Biochemist: An isoleucine on one target helix meets all three binding loops of this nanobody. The target is EpsIG, a putative glycosyltransferase from Bacteroidales.

Target sequence: MIFSGFGNAPAHMSFDRMAEAVDEFAKISEEEVLVQTGHTQYQFKYARTVKFMEHEELLETIKKASLVILQGGWGTIAESVDLGKKVISIPRRVGQECNHPQEEVVRHLEKMGCLIGCYDEKQLPMMVEKSRTFIPKQLPKGSAKKLLTEFFDSL

Starting nanobody: QVQLQESGGGLVQPGGSLRLSCAASGLTDDIYRMGWFRQAPGKEREFVAMIWISFDVTDYADSVKGRFTISRDNGKNTVYLQMDSLKPEDTAVYYCAASALVKDPNGRRRRITSWGQGTQVTVSS

Computed backbone of the complex, before any changes:
């Protein structure tokens, strides 16, 4: 199963370009795609959806996933990287989609070898193919959040 | 079942251009990507270019980037390979491929790839 998470962004910051890309990918995916939608306004047609998960359920879902497709918020990214998961991250753009520079964080982790950045959501199927041979860099257990906090503070 | 018909191959001088076409017929509604592969004598078949239908995004082998362009005709289930600045190393049989997602009898989704019969491209002075 492939898991995709949208974080807790409010409805007026709905990440519809990612939602559409993930749903179109779910249409052509051999594996089931499970999406945590949060407040996302997009109406999914092909992916299986849940609105919210308890944090323990979220971690269990991520552990079971063969691939994790996330927006650029660093909380779930850090947890997924610390679990050694293959992560594709589609960063939100500052303005209508978020108030924080997500792209810089995603690019930093990609440069370290920790995840695959997807900066054009239309390239999602190519990034999924790339993930088949991707071996994420293992960080010391529990270190991803600290590393991201230090990087963000240096911006 | 999907049937693929290539056309547009031939003989061309180095630096020349060719345009290959691949028309898909049969059960085409489930096709999600189409592409081109090539096989030179004594070599393994290699990836050339691919287009993802719903995403309209393309991918290319490094050896053809900047020289080859894949495109699609929305109304006709046809893909094209425009080949410019051709080199002798591009000499090969070019195969069209199409991937579709189908359900097996158990309801599992399966990728099925169909291949054309190939068209010869020869780049020679």
């Amino acid at each position: 199963m492939i898991f995709s998470g949208f974080g807790n962004a409010p409805a007026h910051m709905s990440f519809d370009r990612m939602a559409e890309a993930v749903d179109e990918f779910a249409k052509i995916s051999e594996e089931e795609v499970l999406v945590q939608t949060g407040h996302t306004q997009y109406q999914f047609k092909y992916a299986r959806t849940v609105k919210f998960m308890e944090h323990e359920e979220l971690l269990e879902t991520i552990k079971k996933a063969s691939l994790v497709i996330l927006q650029g918020g660093w909380g779930t990214i850090a947890e997924s990287v610390d679990l050694g998961k293959k992560v594709i991250s589609i960063p939100r753009r500052v303005g209508q989609e978020c108030n924080h520079p997500q792209e810089e964080v995603v690019r930093h982790l990609e440069k370290m070898g920790c995840l695959i950045g997807c900066y054009d959501e239309k390239q999602l199927p190519m990034m999924v193919e790339k993930s088949r041979t991707f071996i994420p860099k293992q960080l010391p257990k529990g270190s991803a959040k600290k590393l991201l906090t230090e990087f963000f503070d240096s911006l | 079942q999907v049937q693929l018909q290539e056309s547009g191959g031939g003989l061309v001088q180095p630096g020349g251009s060719l345009r290959l076409s691949c028309a898909a017929s049969g059960l085409t509604d489930d096709i999600y990507r189409m592409g081109w592969f090539r096989q030179a004598p004594g070599k393994e078949r290699e990836f050339v270019a691919m287009i993802w239908i719903s995403f309209d995004v393309t991918d290319y082998a490094d050896s053809v980037k900047g020289r080859f362009t894949i495109s699609r005709d929305n109304g006709k289930n046809t893909v094209y390979l425009q080949m410019d600045s051709l080199k002798p190393e591009d000499t090969a049989v070019y195969y069209c491929a199409a991937s579709a997602l189908v359900k097996d009898p158990n309801g599992r989704r399966r990728r099925i790839t169909s291949w054309g019969q190939g068209t010869q491209v020869t780049v020679s002075s």

Structural biologist: That is target I28, with each chain numbered sequentially rather than by an antibody scheme. However plausible, these structures and binding effects are all computed, not measured.

Biochemist: Binder L101, in CDR3, rests against target I28, S29 and E30. What is the verdict on L101F: tighter, looser or the same?

Structural biologist: Much looser, by prediction, so the starting design remains the current lead. No reliable bound arrangement emerges. The rigid aromatic ring may be too bulky for the space leucine occupies.

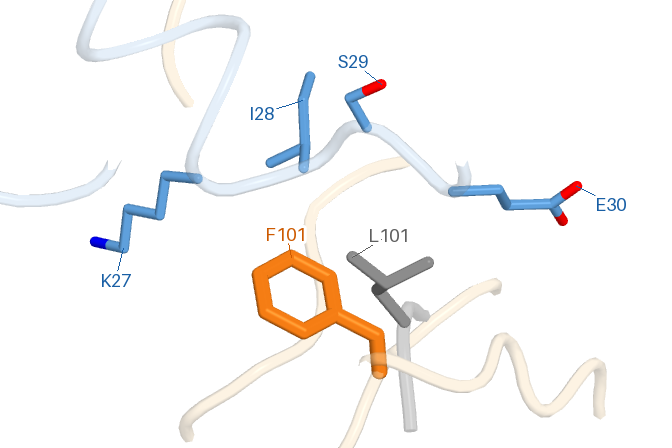
L101F beside target I28, S29 and E30, with the old side chain gray, the new one orange and target residues blue. Each close-up shows one of several predicted models, with close polar atoms joined by dashes; only those that persist from model to model count as bonds in the text.

Biochemist: Binder R33 forms a salt bridge with target E129, and binder R109 hydrogen-bonds to the backbone of target A26 and S29. Would R33V and R109L, with L101V beside target I28, strengthen the grip?

Structural biologist: No, the predicted grip weakens greatly, and the lead stays. The binder cannot be placed with confidence. Hydrocarbon side chains cannot make either polar interaction, which may matter, but the three effects are inseparable.

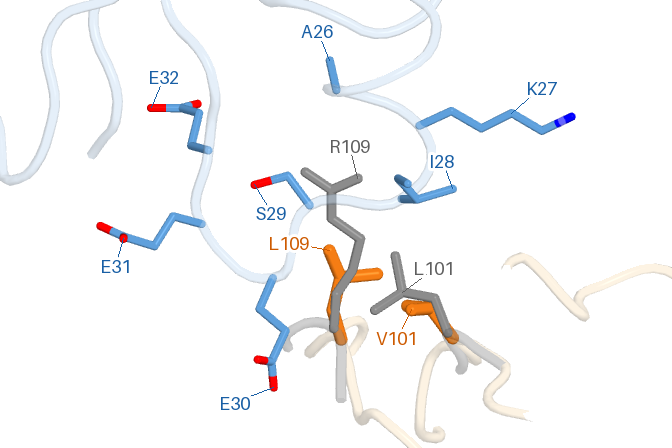
R109L and L101V laid onto the earlier design's pose, near target A26, I28 and S29.

Biochemist: Can R109K alone, at that backbone contact, be regarded as beneficial?

Structural biologist: No, it is predicted to be inconsequential and is not kept. Lysine preserves the bonds to target A26 and S29 and leans on target E30, which gains a salt bridge with binder R111. Either side chain apparently serves as a hydrogen-bond donor.

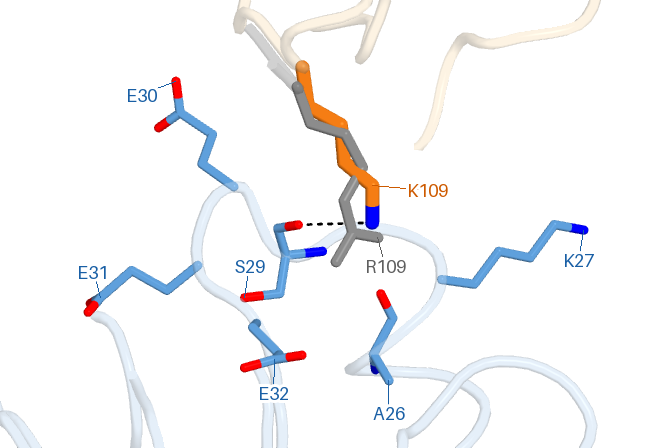
R109K with target A26, S29 and E30.

Biochemist: In CDR2, F55 nestles among target A21, E24, F25, K122 and P125. Binder T58 and R110 only graze target M126 and E30, respectively. How would you characterise F55E, T58V and R110N together?

Structural biologist: Impaired binding is predicted, so the lead stands. There is no dependable model of this complex. I suspect F55E, which puts a negative charge into a largely nonpolar patch beside target E24, though it is not tested alone.

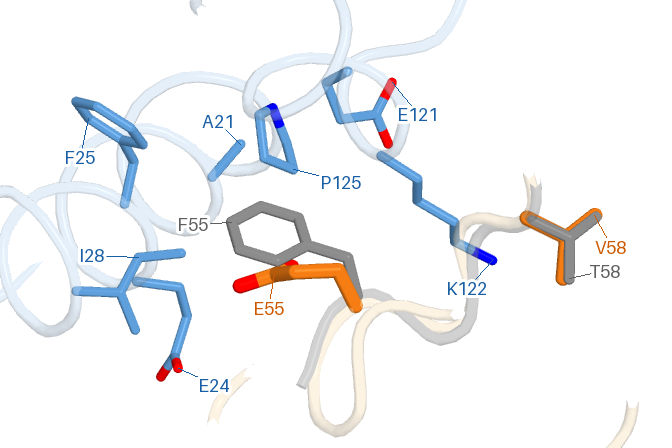
F55E and T58V laid onto the earlier design's pose, with target E24, F25 and P125.

Biochemist: Binder L101 touches target I28 through E30, R109 bonds to the target backbone, and P105 has no steady partner. With L101I, P105S and R109K, does the binder become less sticky?

Structural biologist: No, it is predicted to become stickier, and this variant is now the current lead. Binder I101 touches only target I28, K109 keeps the backbone bonds, and S105 makes no lasting contact. Since R109K alone changes little, the other replacements or the combination probably matter, but the contacts do not explain the gain.

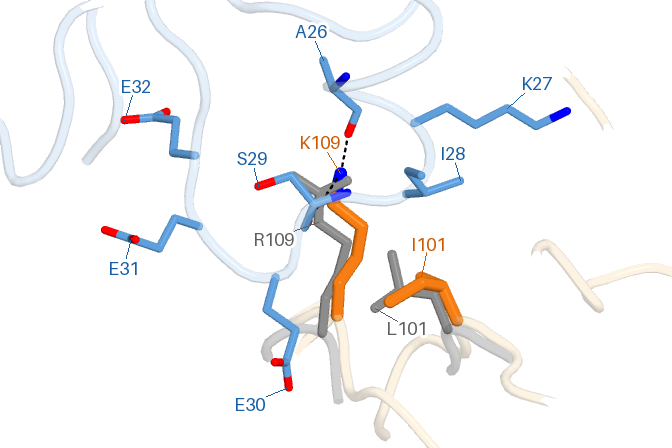
R109K and L101I near target A26, I28 and S29.

Biochemist: In this lead, R33 pairs with target E129, V57 lies against target M126, and M34 has no stable target contact. Your verdict on R33K, M34R and V57A?

Structural biologist: Looser in the prediction, so none is kept. Binder K33 loses the salt bridge, R34 finds no partner, and A57 merely brushes target K122, Q123 and M126. The lost bridge may contribute. Position 34 also usually points into a nanobody's core, where arginine would fit poorly.

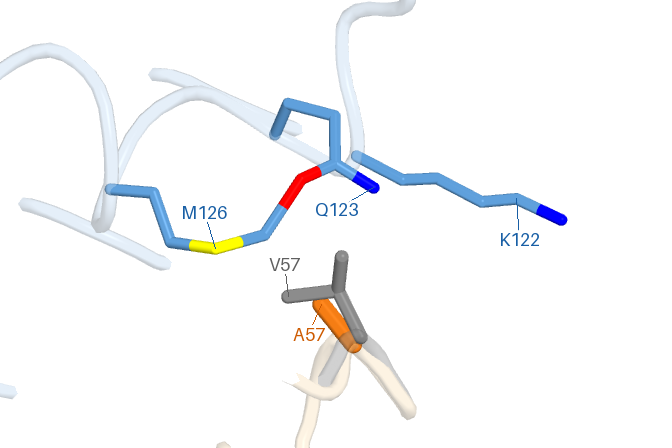
V57A with target K122, Q123 and M126.

Biochemist: Binder W52 spans target I28, P125, M126 and E129, while S99 has no steady contact and K109 bonds to target A26 and S29. Would W52Y, S99Y and K109R strengthen the grip?

Structural biologist: No, the modelled grip weakens, and the lead holds. The smaller Y52 no longer reaches target E129, whose salt bridge passes from binder R33 to R111. Binder R109 bonds to the backbone of target K27 and S29, and binder M50 meets target M126. Reduced aromatic coverage is one possible cause.

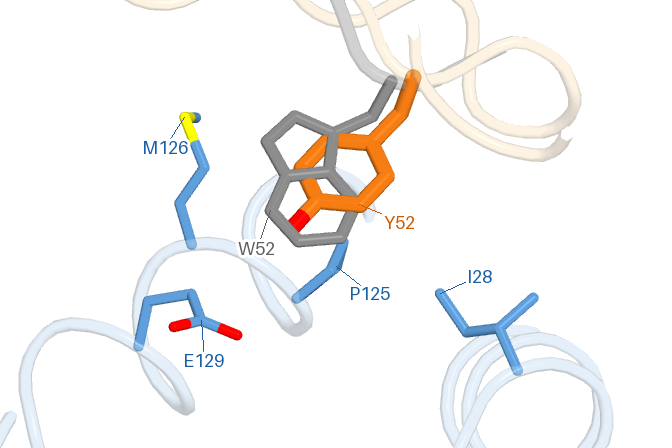
W52Y against target I28, P125, M126 and E129.

Biochemist: Binder D30 and I112 have no lasting target contacts, and V57 rests on target M126. Can D30S, V57A and I112K be considered beneficial?

Structural biologist: Yes, they are predicted to be beneficial, giving a new lead. Binder A57 only skims target K122, Q123 and M126, but F55 picks up target A21. Binder R111 bonds to the backbone of target I28 and takes over from R33 in pairing with target E129. A more positive binder may suit this glutamate-rich site, although no single replacement can take the credit.

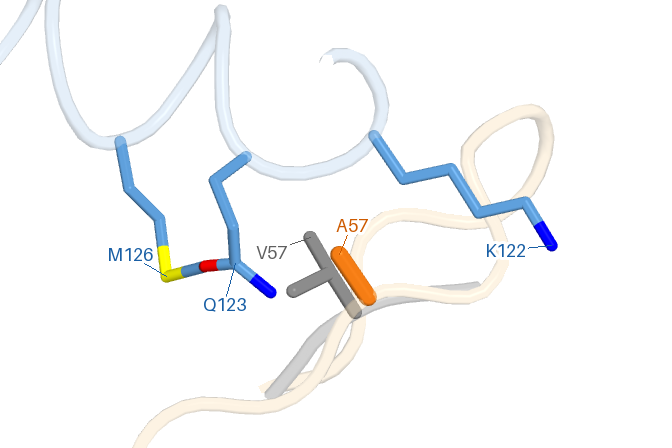
V57A beside target K122, Q123 and M126.

Biochemist: Binder D56, next to F55, makes no steady contact with the target. Characterise the outcome of D56G.

Structural biologist: Improved binding is predicted, and it becomes the current lead. Glycine has no target partner either, but neighbouring A57 now settles against target Q123. Extra backbone freedom may help CDR2 fit, or removing another negative charge may help.

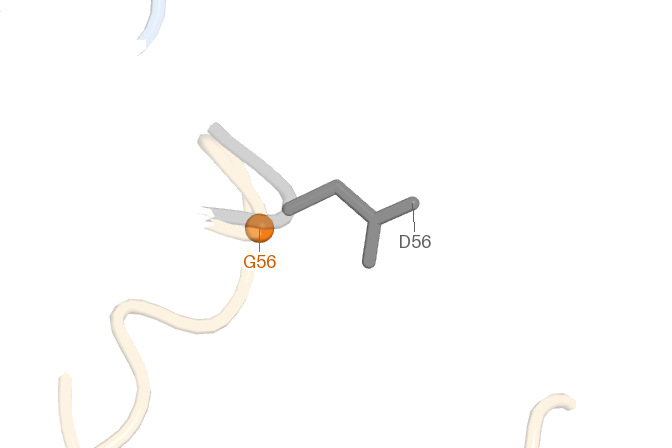
D56G, with no target residue close enough to be drawn.

Biochemist: Binder Y32 sits on target I28, and D59 on target M126, which binder T58 just grazes. With Y32F, T58P and D59N, is the binder less sticky?

Structural biologist: No, about equally sticky by prediction, so the lead is unchanged. Binder F32 still covers target I28, suggesting the hydroxyl is dispensable. Binder N59 keeps target M126 and hydrogen-bonds to target Q123, which P58 brushes, while A57 shifts from target Q123 to K122. Small gains and losses may cancel.

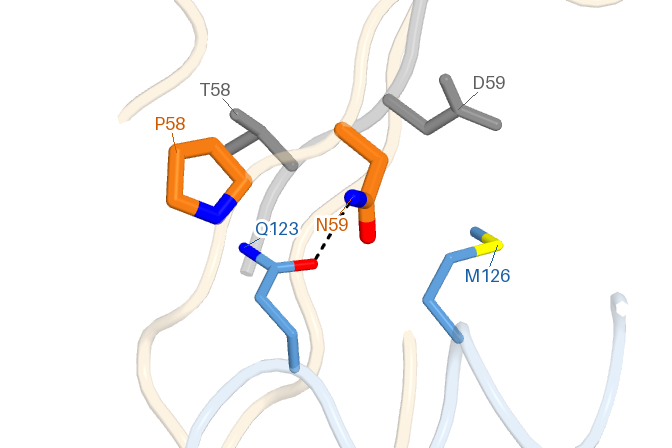
D59N and T58P with target Q123 and M126.

Biochemist: Binder R33 now scarcely reaches target E129, K103 has no steady partner, and K109 holds the backbone of target A26 and S29. Tighter, looser or the same for R33K, K103R and K109R?

Structural biologist: Looser, as computed, and the variant is dropped. Neither K33 nor R103 steadily engages the target, and R109 bonds to the backbone of target K27 and S29. Every charge is conserved, so side-chain shape probably matters, but the contacts do not identify a culprit.

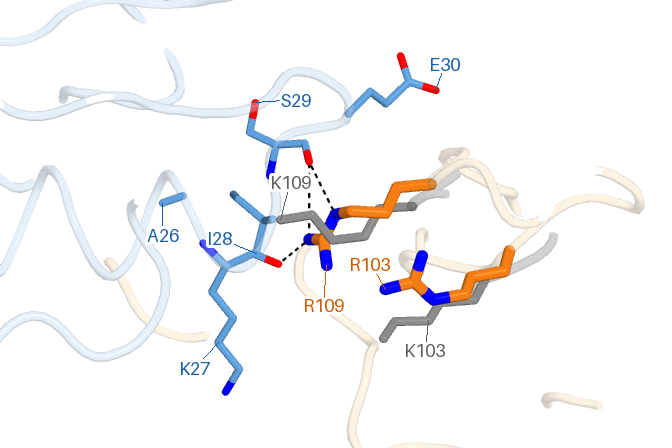
K109R and K103R with target A26, K27 and S29.

Biochemist: Binder R111 bonds to the backbone of target I28, pairs with target E129, and meets target E30 through both packing and its own backbone. Would R111L strengthen the grip?

Structural biologist: No, it sharply weakens the predicted grip, so arginine stays. Of those contacts, only the backbone bond to target E30 survives, although binder K109 adds a bond to the backbone of target K27. This replacement comes alone, which strongly suggests that arginine's reach, charge and hydrogen bonding matter here.

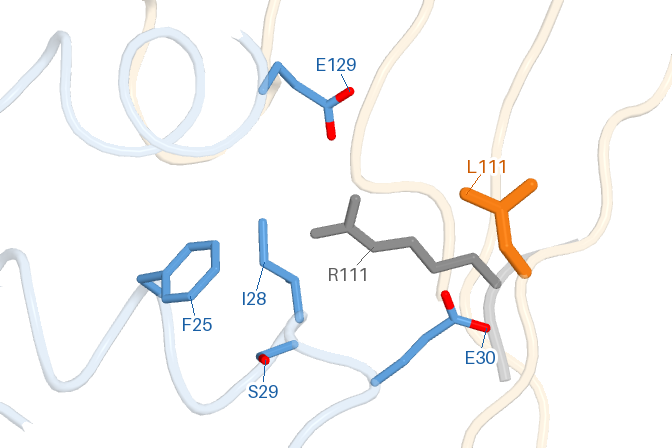
R111L with target I28, E30 and E129.

Biochemist: Binder Y32 touches target I28, R33 brushes target E129, and F55 fills the patch around target F25 and P125. Can Y32Q, R33H and F55L be regarded as beneficial?

Structural biologist: No, they are predicted to be highly detrimental, and the lead remains. No trustworthy binding arrangement appears. Losing two aromatic rings plausibly removes too much packing surface, though histidine may also contribute.

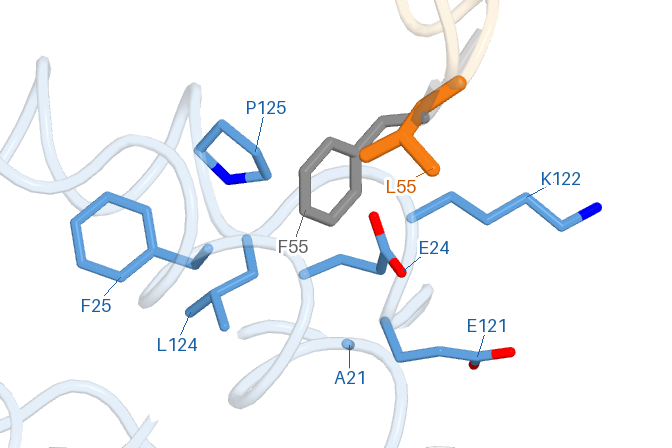
F55L among target A21, E24, F25, K122 and P125.

Biochemist: How would you characterise F55W in that same patch, with R33K and R110K, where the arginines lightly touch target E129 and E30?

Structural biologist: Greatly impaired binding is expected, so none is carried forward. Yet W55 keeps phenylalanine's partners, reaches target I28 and bonds to the backbone of target A21, while binder S54 bonds to target E24. Binder K33 has no steady contact, and K110 still grazes target E30. These contacts do not explain the loss; tryptophan might strain the fit, or the lysines might be responsible.

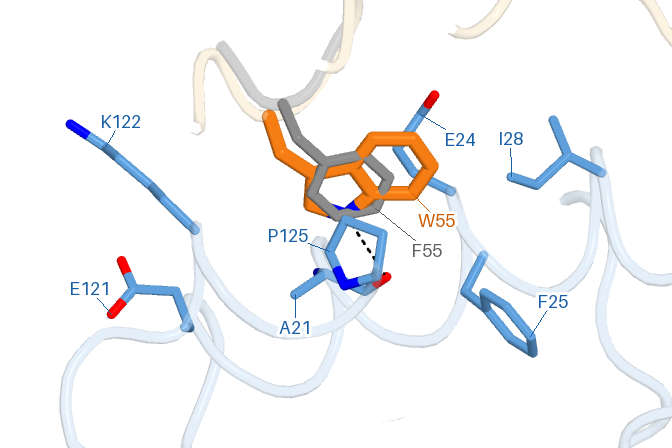
F55W with target A21, E24, F25, I28 and P125.

Biochemist: Binder K109 donates hydrogen bonds to the backbone of target A26 and S29. With K109N, does the binder become less sticky?

Structural biologist: No, its predicted stickiness is about the same, and lysine stays. Asparagine bonds to the backbone of target K27 and S29, while binder A57 loses its packing against target Q123. Hydrogen bonding therefore seems more important than charge at 109.

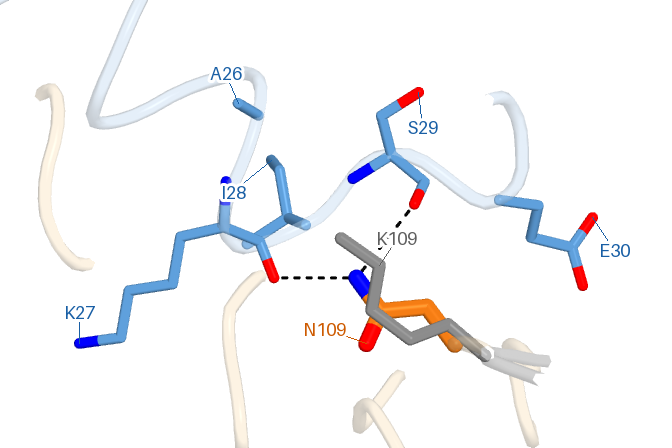
K109N with target A26, K27 and S29.

Biochemist: Which design comes out best overall?

Structural biologist: The one carrying D30S, D56G, V57A, L101I, P105S, R109K and I112K. It is predicted to bind far better than the start, with moderate confidence in its interface.

Final nanobody: QVQLQESGGGLVQPGGSLRLSCAASGLTDSIYRMGWFRQAPGKEREFVAMIWISFGATDYADSVKGRFTISRDNGKNTVYLQMDSLKPEDTAVYYCAASAIVKDSNGRKRRKTSWGQGTQVTVSS

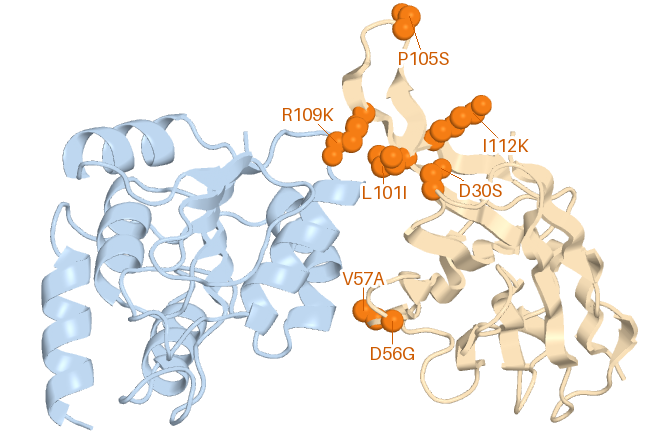
The whole final complex, with the target pale blue, the binder pale orange and side chains that differ from the start as orange spheres.

Biochemist: So what does this target want from a binder?

Structural biologist: The predictions favor aromatic packing across its helices: binder F55 against target F25 and P125, and W52 across target I28, P125 and M126. Around target I28, they favor tyrosine or phenylalanine at binder 32 and an aliphatic side chain such as isoleucine at 101. Binder R111, pairing with target E129, is the best-supported polar anchor, and a hydrogen-bond donor at 109 suits the target backbone near S29. Glycine is favored over aspartate at binder 56, and less negative charge overall may help.

They disfavor phenylalanine at binder 101 and leucine at 111. Every variant replacing binder R33, W52 or F55 also fares worse, so those residues are best retained, although that evidence comes only from combined replacements.